Biochemist: The target is a dinitrogenase iron-molybdenum cofactor biosynthesis domain-containing protein from Aquificaceae: MKVFLYDTNLILASRVRSLLSSQGFEISDKEEACAGVVNLESPKGLEVVKELKEKGKKVVGYCGHKNVPLIQKAKELGVDEVIPNSQVVTSLGEILKKLCS

The starting design is an 85-residue minibinder: NLEENFEGMSPSEKLIYLILEMIRESGLEGFEEFSNVVIKQIKGEEEDVVEDALEDVLGMNYDERIKLIKRYYEIFLEVKKLENQ

The two are predicted to dock like this:
Amino acid sequence: MKVFLYDTNLILASRVRSLLSSQGFEISDKEEACAGVVNLESPKGLEVVKELKEKGKKVVGYCGHKNVPLIQKAKELGVDEVIPNSQVVTSLGEILKKLCS
Amino acid sequence: NLEENFEGMSPSEKLIYLILEMIRESGLEGFEEFSNVVIKQIKGEEEDVVEDALEDVLGMNYDERIKLIKRYYEIFLEVKKLENQ
């Protein structure tokens, strides 16, 4: 199962890539992906959410849970799920399986 | 007495110390920009994320640490490409 990943945070991106690989997901371009996985705090995070939703893709975002304005903006753009950074490794796999089923 | 100083460091300081040692051991010492990005990101990161990453690194052997820092570097290069578009 293929996902698109956008994340400029080296720690989080590395942990997410490791998780995705361990659960049988493959990183792909936006067109081939079933869903997008986006670090909302990355410079183009909200722009990427918008692009993915315009392509009809499911989107899971993650960011710091204190950043309520960013979470609200992502929801306005149609993000399907938002995960706190501290929970992304434990929660992302199940959410993706639900969204890509 | 570096071991005693390490024990007194914050989680962020400990992680930065270990990451910089990993960069040096991996042969990436000529990549000042990479090191500065890593340091900046760790300093701006949530405590829970830093603590989890530190715990991961502390449990890693030498080969695992070298693989980790090389992965960070590959992601760093990908990020640079995105920023130049």
């Amino acid at each position: 199962m293929k996902v698109f990943l956008y994340d400029t945070n080296l720690i989080l991106a590395s942990r997410v890539r490791s998780l995705l690989s361990s659960q049988g997901f493959e990183i792909s371009d936006k067109e081939e992906a079933c869903a997008g996985v986006v670090n909302l705090e990355s410079p183009k995070g909200l722009e990427v959410v918008k692009e993915l939703k315009e392509k009809g893709k499911k989107v899971v975002g993650y960011c710091g849970h204190k950043n309520v304005p960013l979470i609200q903006k992502a929801k306005e753009l149609g993000v399907d799920e938002v995960i706190p950074n501290s929970q992304v490794v434990t929660s992302l796999g199940e959410i993706l399986k639900k969204l890509c089923s | 007495n570096l071991e005693e100083n390490f024990e007194g460091m914050s989680p962020s300081e400990k992680l930065i110390y270990l990451i910089l040692e990993m960069i040096r051991e991996s042969g990436l010492e000529g990549f000042e920009e990479f090191s500065n990005v890593v340091i900046k990101q760790i300093k701006g990161e949530e405590e829970d994320v830093v603590e989890d990453a530190l715990e991961d690194v502390l449990g890693m052997n030498y080969d695992e640490r070298i693989k980790l820092i090389k992965r960070y570097y590959e992601i760093f290069l990908e990020v640079k490409k995105l920023e130049n578009q």

Where do they meet?

Structural biologist: Mainly along the target's T8–N9 loop and the helix from L10 to S18, with N85 nearby. The binder's third, fourth and fifth helices surround target L10 and I11, and its acidic side chains pair with target R15 and R17. All structures and binding outcomes here are computed predictions, not measurements.

Biochemist: In the first trial, what's the predicted outcome of the binder edit Y72P?

Structural biologist: A large reduction. Y72 lies against target L10, I11 and S14, whereas the variant cannot be placed reliably. Proline removes the aromatic ring and probably disrupts the fifth helix.

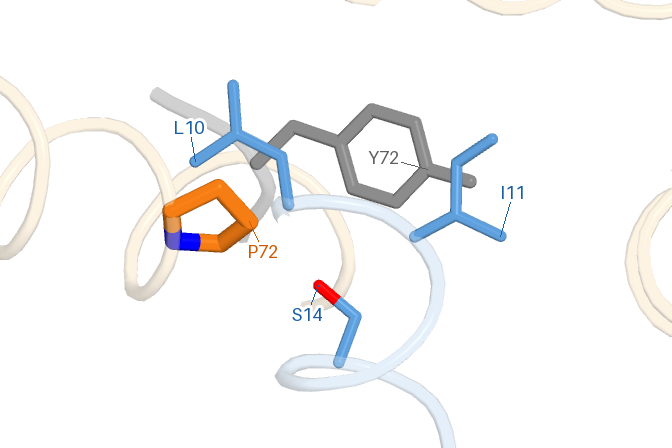
Y72P beside target L10, I11 and S14, with the old side chain gray, the new one orange and target residues blue. The close-ups each come from a single predicted structure, whose polar contacts are dashed; a bond that most other predictions lack is treated as absent in the text.

Biochemist: In the model, does I75L with F76I tighten or loosen the complex?

Structural biologist: It loosens it. In the fifth helix, I75 spans target L10, A13, S14 and R17, while leucine reaches only L10 and A13. Position 76 still touches L10. Shape may matter as much as hydrophobicity here, though either edit could be responsible.

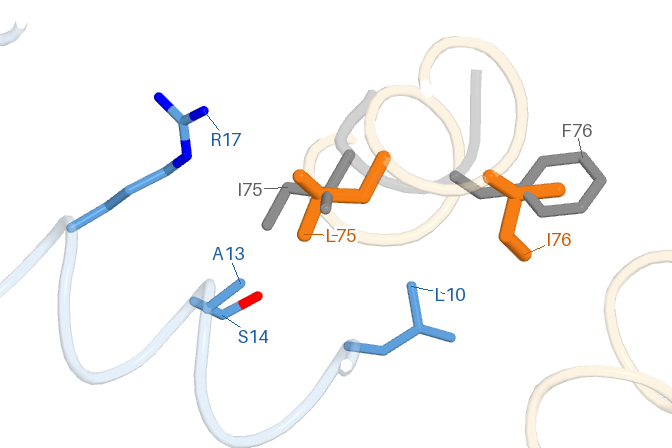
I75L and F76I with target L10, A13, S14 and R17.

Biochemist: Tell me whether E45P with A53Q affects predicted binding.

Structural biologist: It doesn't appear to. Proline at loop position 45 gives up a hydrogen bond to target N9. In the fourth helix, glutamine outreaches alanine, contacting target I11 and hydrogen-bonding to R15. Gains and losses may cancel, and we keep the starting design.

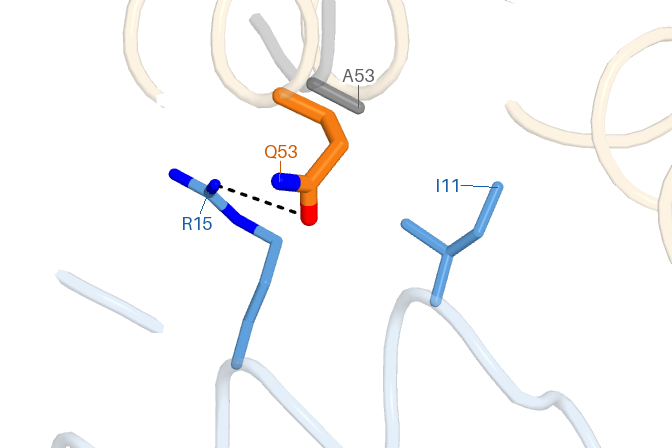
A53Q with target I11 and R15.

Biochemist: Does I42R with D56E weaken or strengthen modelled binding?

Structural biologist: It weakens it greatly. Position 56, in the fourth helix, keeps its salt bridge to target R15. In the third helix, I42 only grazes target I11, and arginine presses against it. A charge on that hydrophobic patch is a plausible cause.

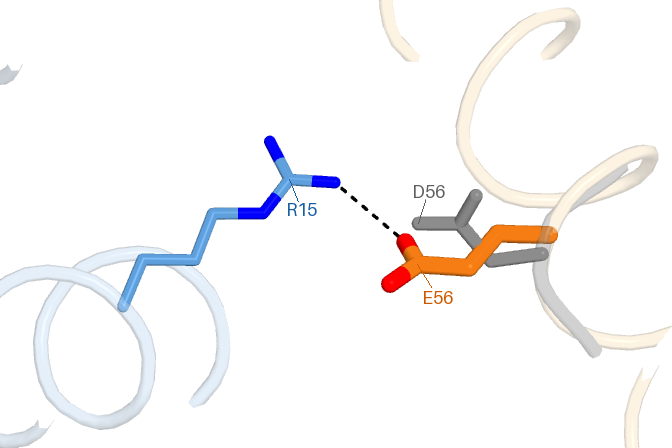
D56E and target R15, with the old binder laid onto the new pose.

Biochemist: What's the predicted outcome of S35R with D56E?

Structural biologist: An improvement, so this becomes the best design so far. The contacts don't explain it: position 35, in the third helix, makes no lasting target contact before or after, and E56 now only brushes target R15. It does add to the suspicion on I42R in the previous trial.

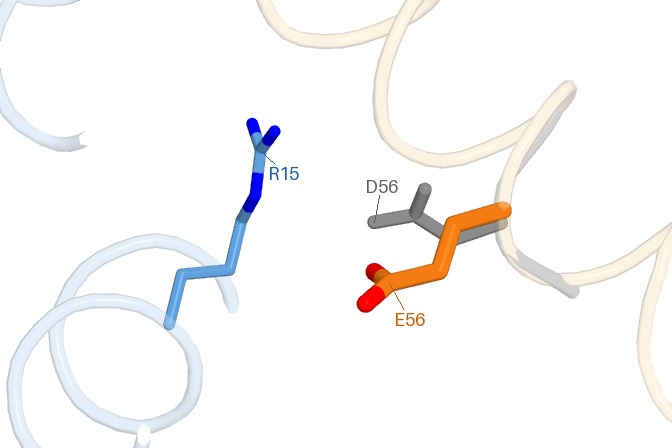
D56E with target R15.

Biochemist: Does Q41N tighten or loosen the modelled complex?

Structural biologist: It loosens it sharply. From the third helix, Q41 hydrogen-bonds to the backbone of target T8 and L10. Asparagine, one carbon shorter, keeps the L10 bond but loses T8, and binder E46 lets go of target N85. Glutamine's reach seems necessary to bridge the two backbone sites.

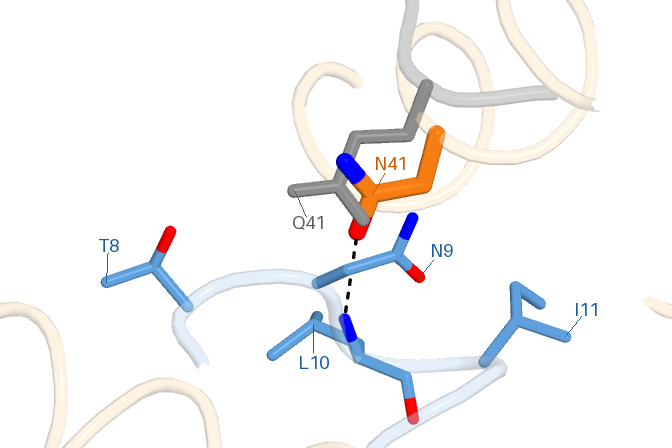
Q41N with target T8, N9, L10 and I11.

Biochemist: Does R71P affect predicted binding?

Structural biologist: It seems to: binding weakens severely. R71 hydrogen-bonds to the backbone and side chain of target S14, while the variant has no dependable pose. Proline lacks the amide hydrogen a helix uses, so distortion of the fifth helix is likely.

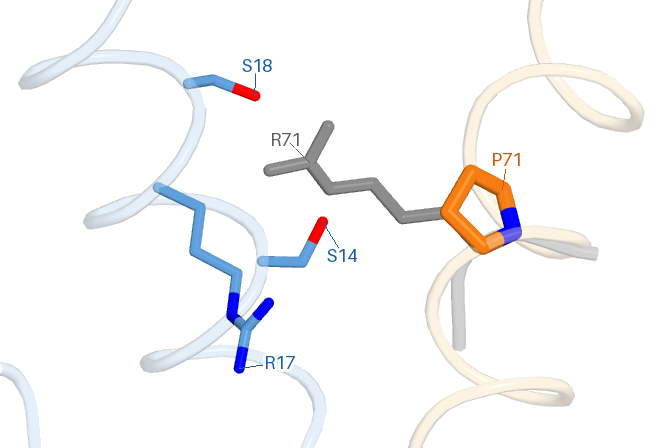
R71P laid onto the earlier design's pose, with target S14, R17 and S18.

Biochemist: Is A53I predicted to weaken or strengthen binding?

Structural biologist: To strengthen it, and we carry it forward. Alanine touches only target I11, while isoleucine also lies against R15. Binder V37 and I42 settle onto target L10 and I11, though some contacts elsewhere are lost. The larger hydrophobic side chain probably fills spare room.

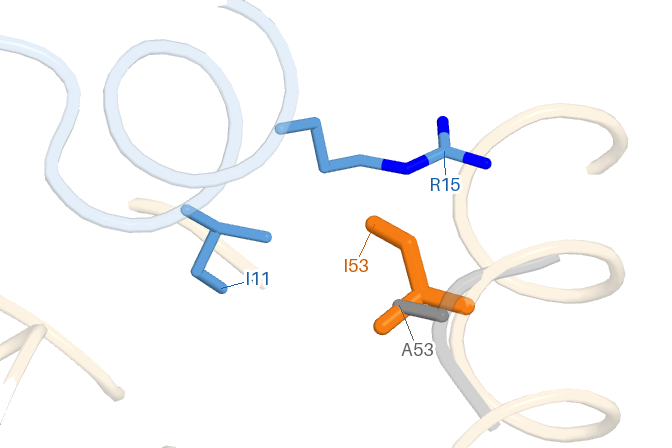
A53I with target I11 and R15.

Biochemist: What's the computed outcome of E46Q with L82I?

Structural biologist: A reduction. At this stage loop residue E46 touches target G64 and hydrogen-bonds to H65, and neutral glutamine holds neither. I82, in the fifth helix, gains contact with target F4 and Y6, but binder V37 and I42 leave target L10 and I11. Edge contacts may be a poor trade for central ones.

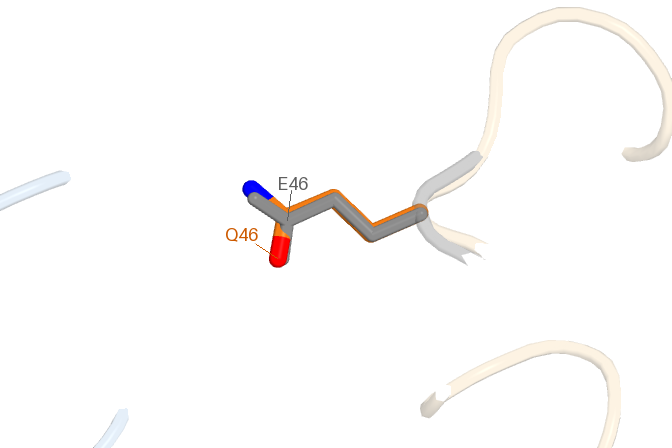
E46Q, with the old binder laid onto the new pose and no target residue close enough to draw.

Biochemist: Does V38I with R71L tighten or loosen the modelled complex?

Structural biologist: Neither, so both are left behind. In the third helix, I38 meets target I11, which valine hardly reaches. L71 rests on target S14 without arginine's hydrogen bonds to S14 and S18. Those bonds look dispensable, which points to the backbone as proline's problem.

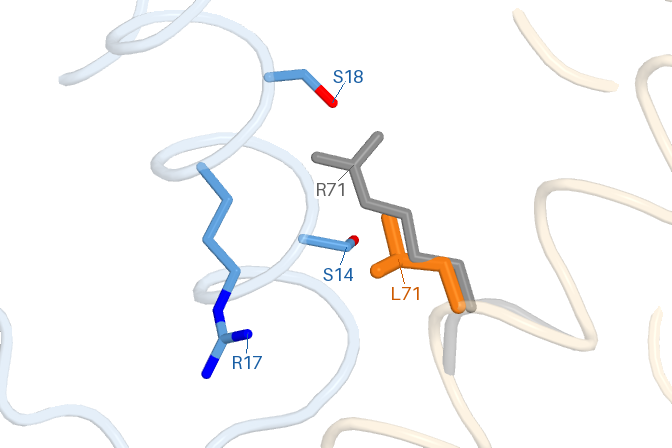
R71L with target S14, R17 and S18.

Biochemist: Tell me whether V37W with V79R affects predicted binding.

Structural biologist: It seems to: binding falls steeply. V37, in the third helix, sits against target L10, and V79, in the fifth, against T8. With both enlarged, no trustworthy pose emerges. Crowding is plausible, but I can't assign it to one edit.

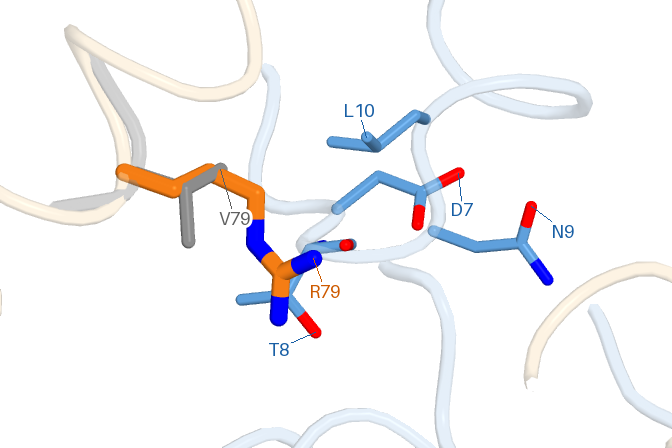
V79R laid onto the earlier design's pose, with target D7, T8, N9 and L10.

Biochemist: Does V38L with E45M weaken or strengthen modelled binding?

Structural biologist: It strengthens it, giving a new best design so far. L38 contacts target L10 and I11, both of which valine only skims. M45 trades glutamate's hydrogen bond to target N85 for packing against I11 and L12, while binder E46 moves from target H65 to N85. Together they probably bury the hydrophobic patch more fully.

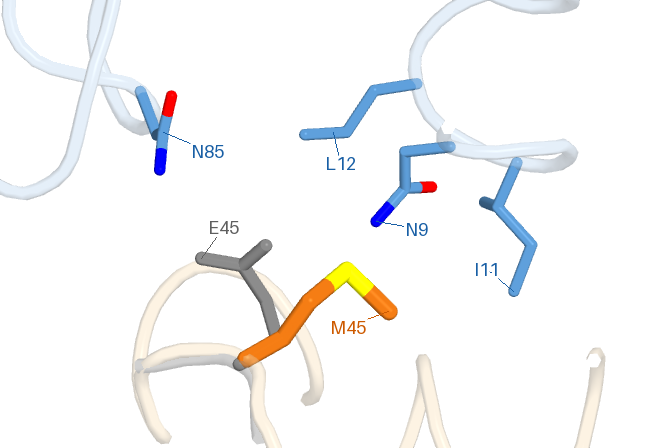
E45M with target N9, I11, L12 and N85.

Biochemist: What's the predicted outcome of D52S?

Structural biologist: No meaningful shift, and D52 stays. In the fourth helix, aspartate has little contact with target R15, and serine hydrogen-bonds to it. An extra bond may be worth little where water competes for it.

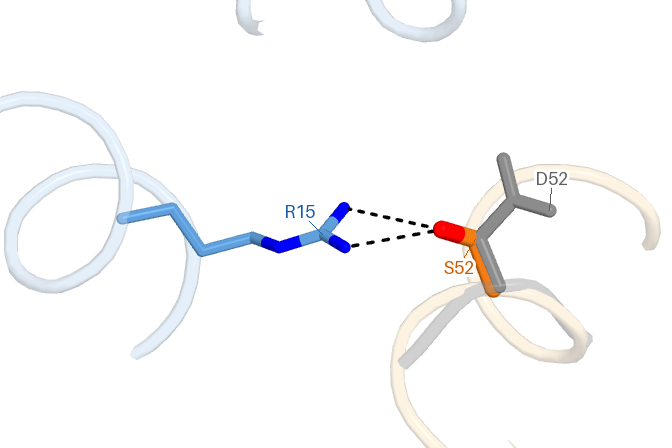
D52S with target R15.

Biochemist: In the model, does R71T with V79N tighten or loosen the complex?

Structural biologist: Neither, so we don't adopt them. T71 loses the hydrogen bonds to target S14 and S18, while N79 preserves valine's contact with target T8 and adds a backbone hydrogen bond. Position 79 apparently accepts a compact polar residue.

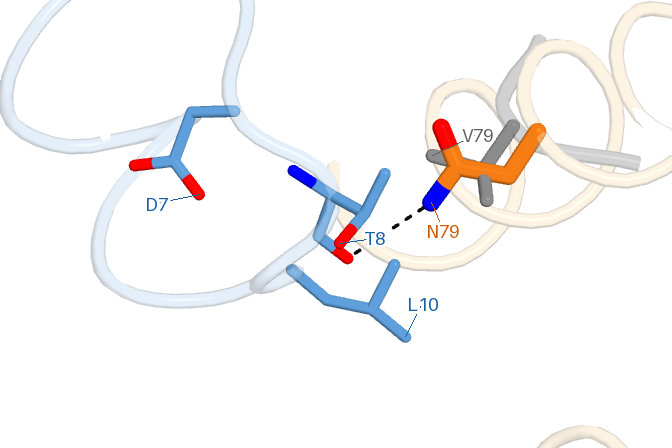
V79N with target D7, T8 and L10.

Biochemist: Does D48A with Y72W affect predicted binding?

Structural biologist: It doesn't appear to, and neither is kept. D48, in the fourth helix, has only a marginal contact with target S86 to lose. W72 covers target I11 as tyrosine does and hydrogen-bonds to S14, so another aromatic ring seems to serve.

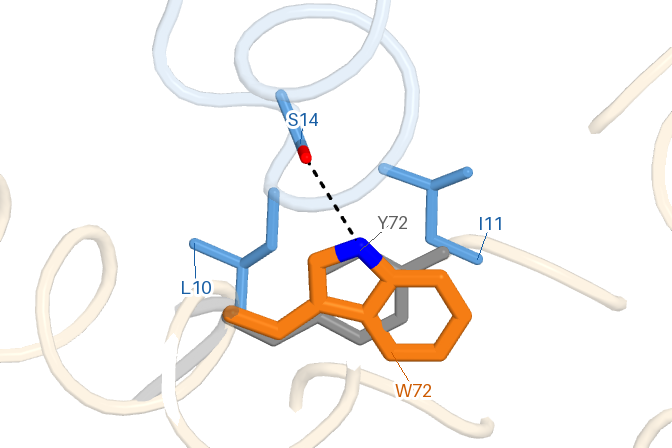
Y72W with target L10, I11 and S14.

Biochemist: Does L38I weaken or strengthen modelled binding?

Structural biologist: Neither; it's steady, and leucine stays. Isoleucine holds target I11 but loses L10, as does binder V37. That tolerance hints that M45 mattered more in the earlier pair, though E45M is never tried alone.

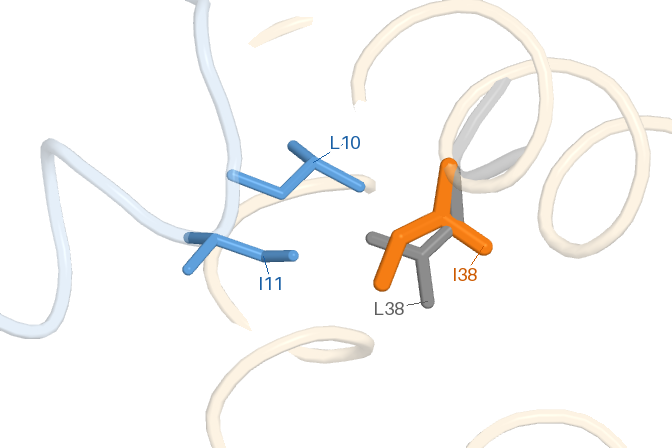
L38I with target L10 and I11.

Biochemist: What's the predicted outcome of E46A with E78Q?

Structural biologist: A reduction. Alanine cannot make E46's hydrogen bond to target N85. In the fifth helix, E78's salt bridge to target R17 becomes a neutral hydrogen bond, and binder M45 also slips off target I11. Either lost charge could matter.

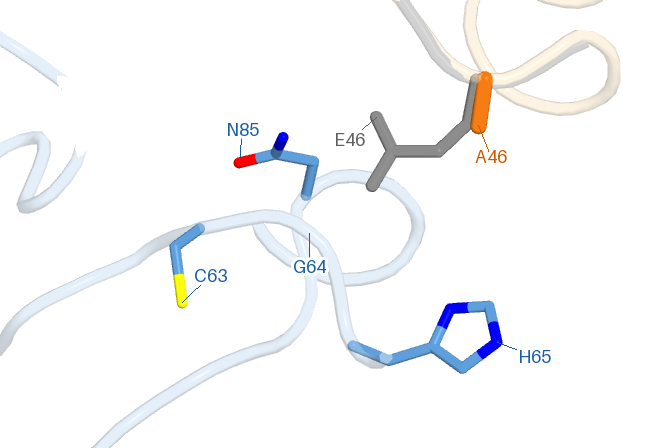
E46A with target C63, G64, H65 and N85.

Biochemist: Which design comes out best overall?

Structural biologist: The one carrying S35R, V38L, E45M, A53I and D56E. It is predicted to bind far better than the start, with a confidently modelled interface: NLEENFEGMSPSEKLIYLILEMIRESGLEGFEEFRNVLIKQIKGMEEDVVEDILEEVLGMNYDERIKLIKRYYEIFLEVKKLENQ

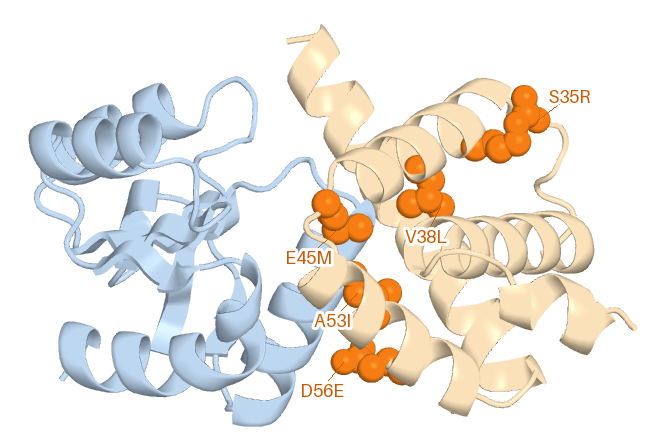
The final complex, with the target pale blue, the binder pale orange and side chains that differ from the start as orange spheres.

Biochemist: So what does this target want from a binder?

Structural biologist: The predictions favor a hydrophobic cradle around target L10 and I11, built from binder F34, V37, L38, I42, M45, I53, I75 and F76, plus an aromatic ring at 72. They favor glutamine at 41 to reach the target backbone at T8 and L10. Around the rim, glutamates at binder 46, 56 and 78 meet target N85, R15 and R17, while binder 52 and 71 are more permissive.

They argue against proline at 71 or 72 and against shortening Q41. From paired edits, and so less firmly, they disfavor arginine at 42, bulky residues at 37 and 79 together, reshaping 75 and 76, and removing the charges at 46 and 78.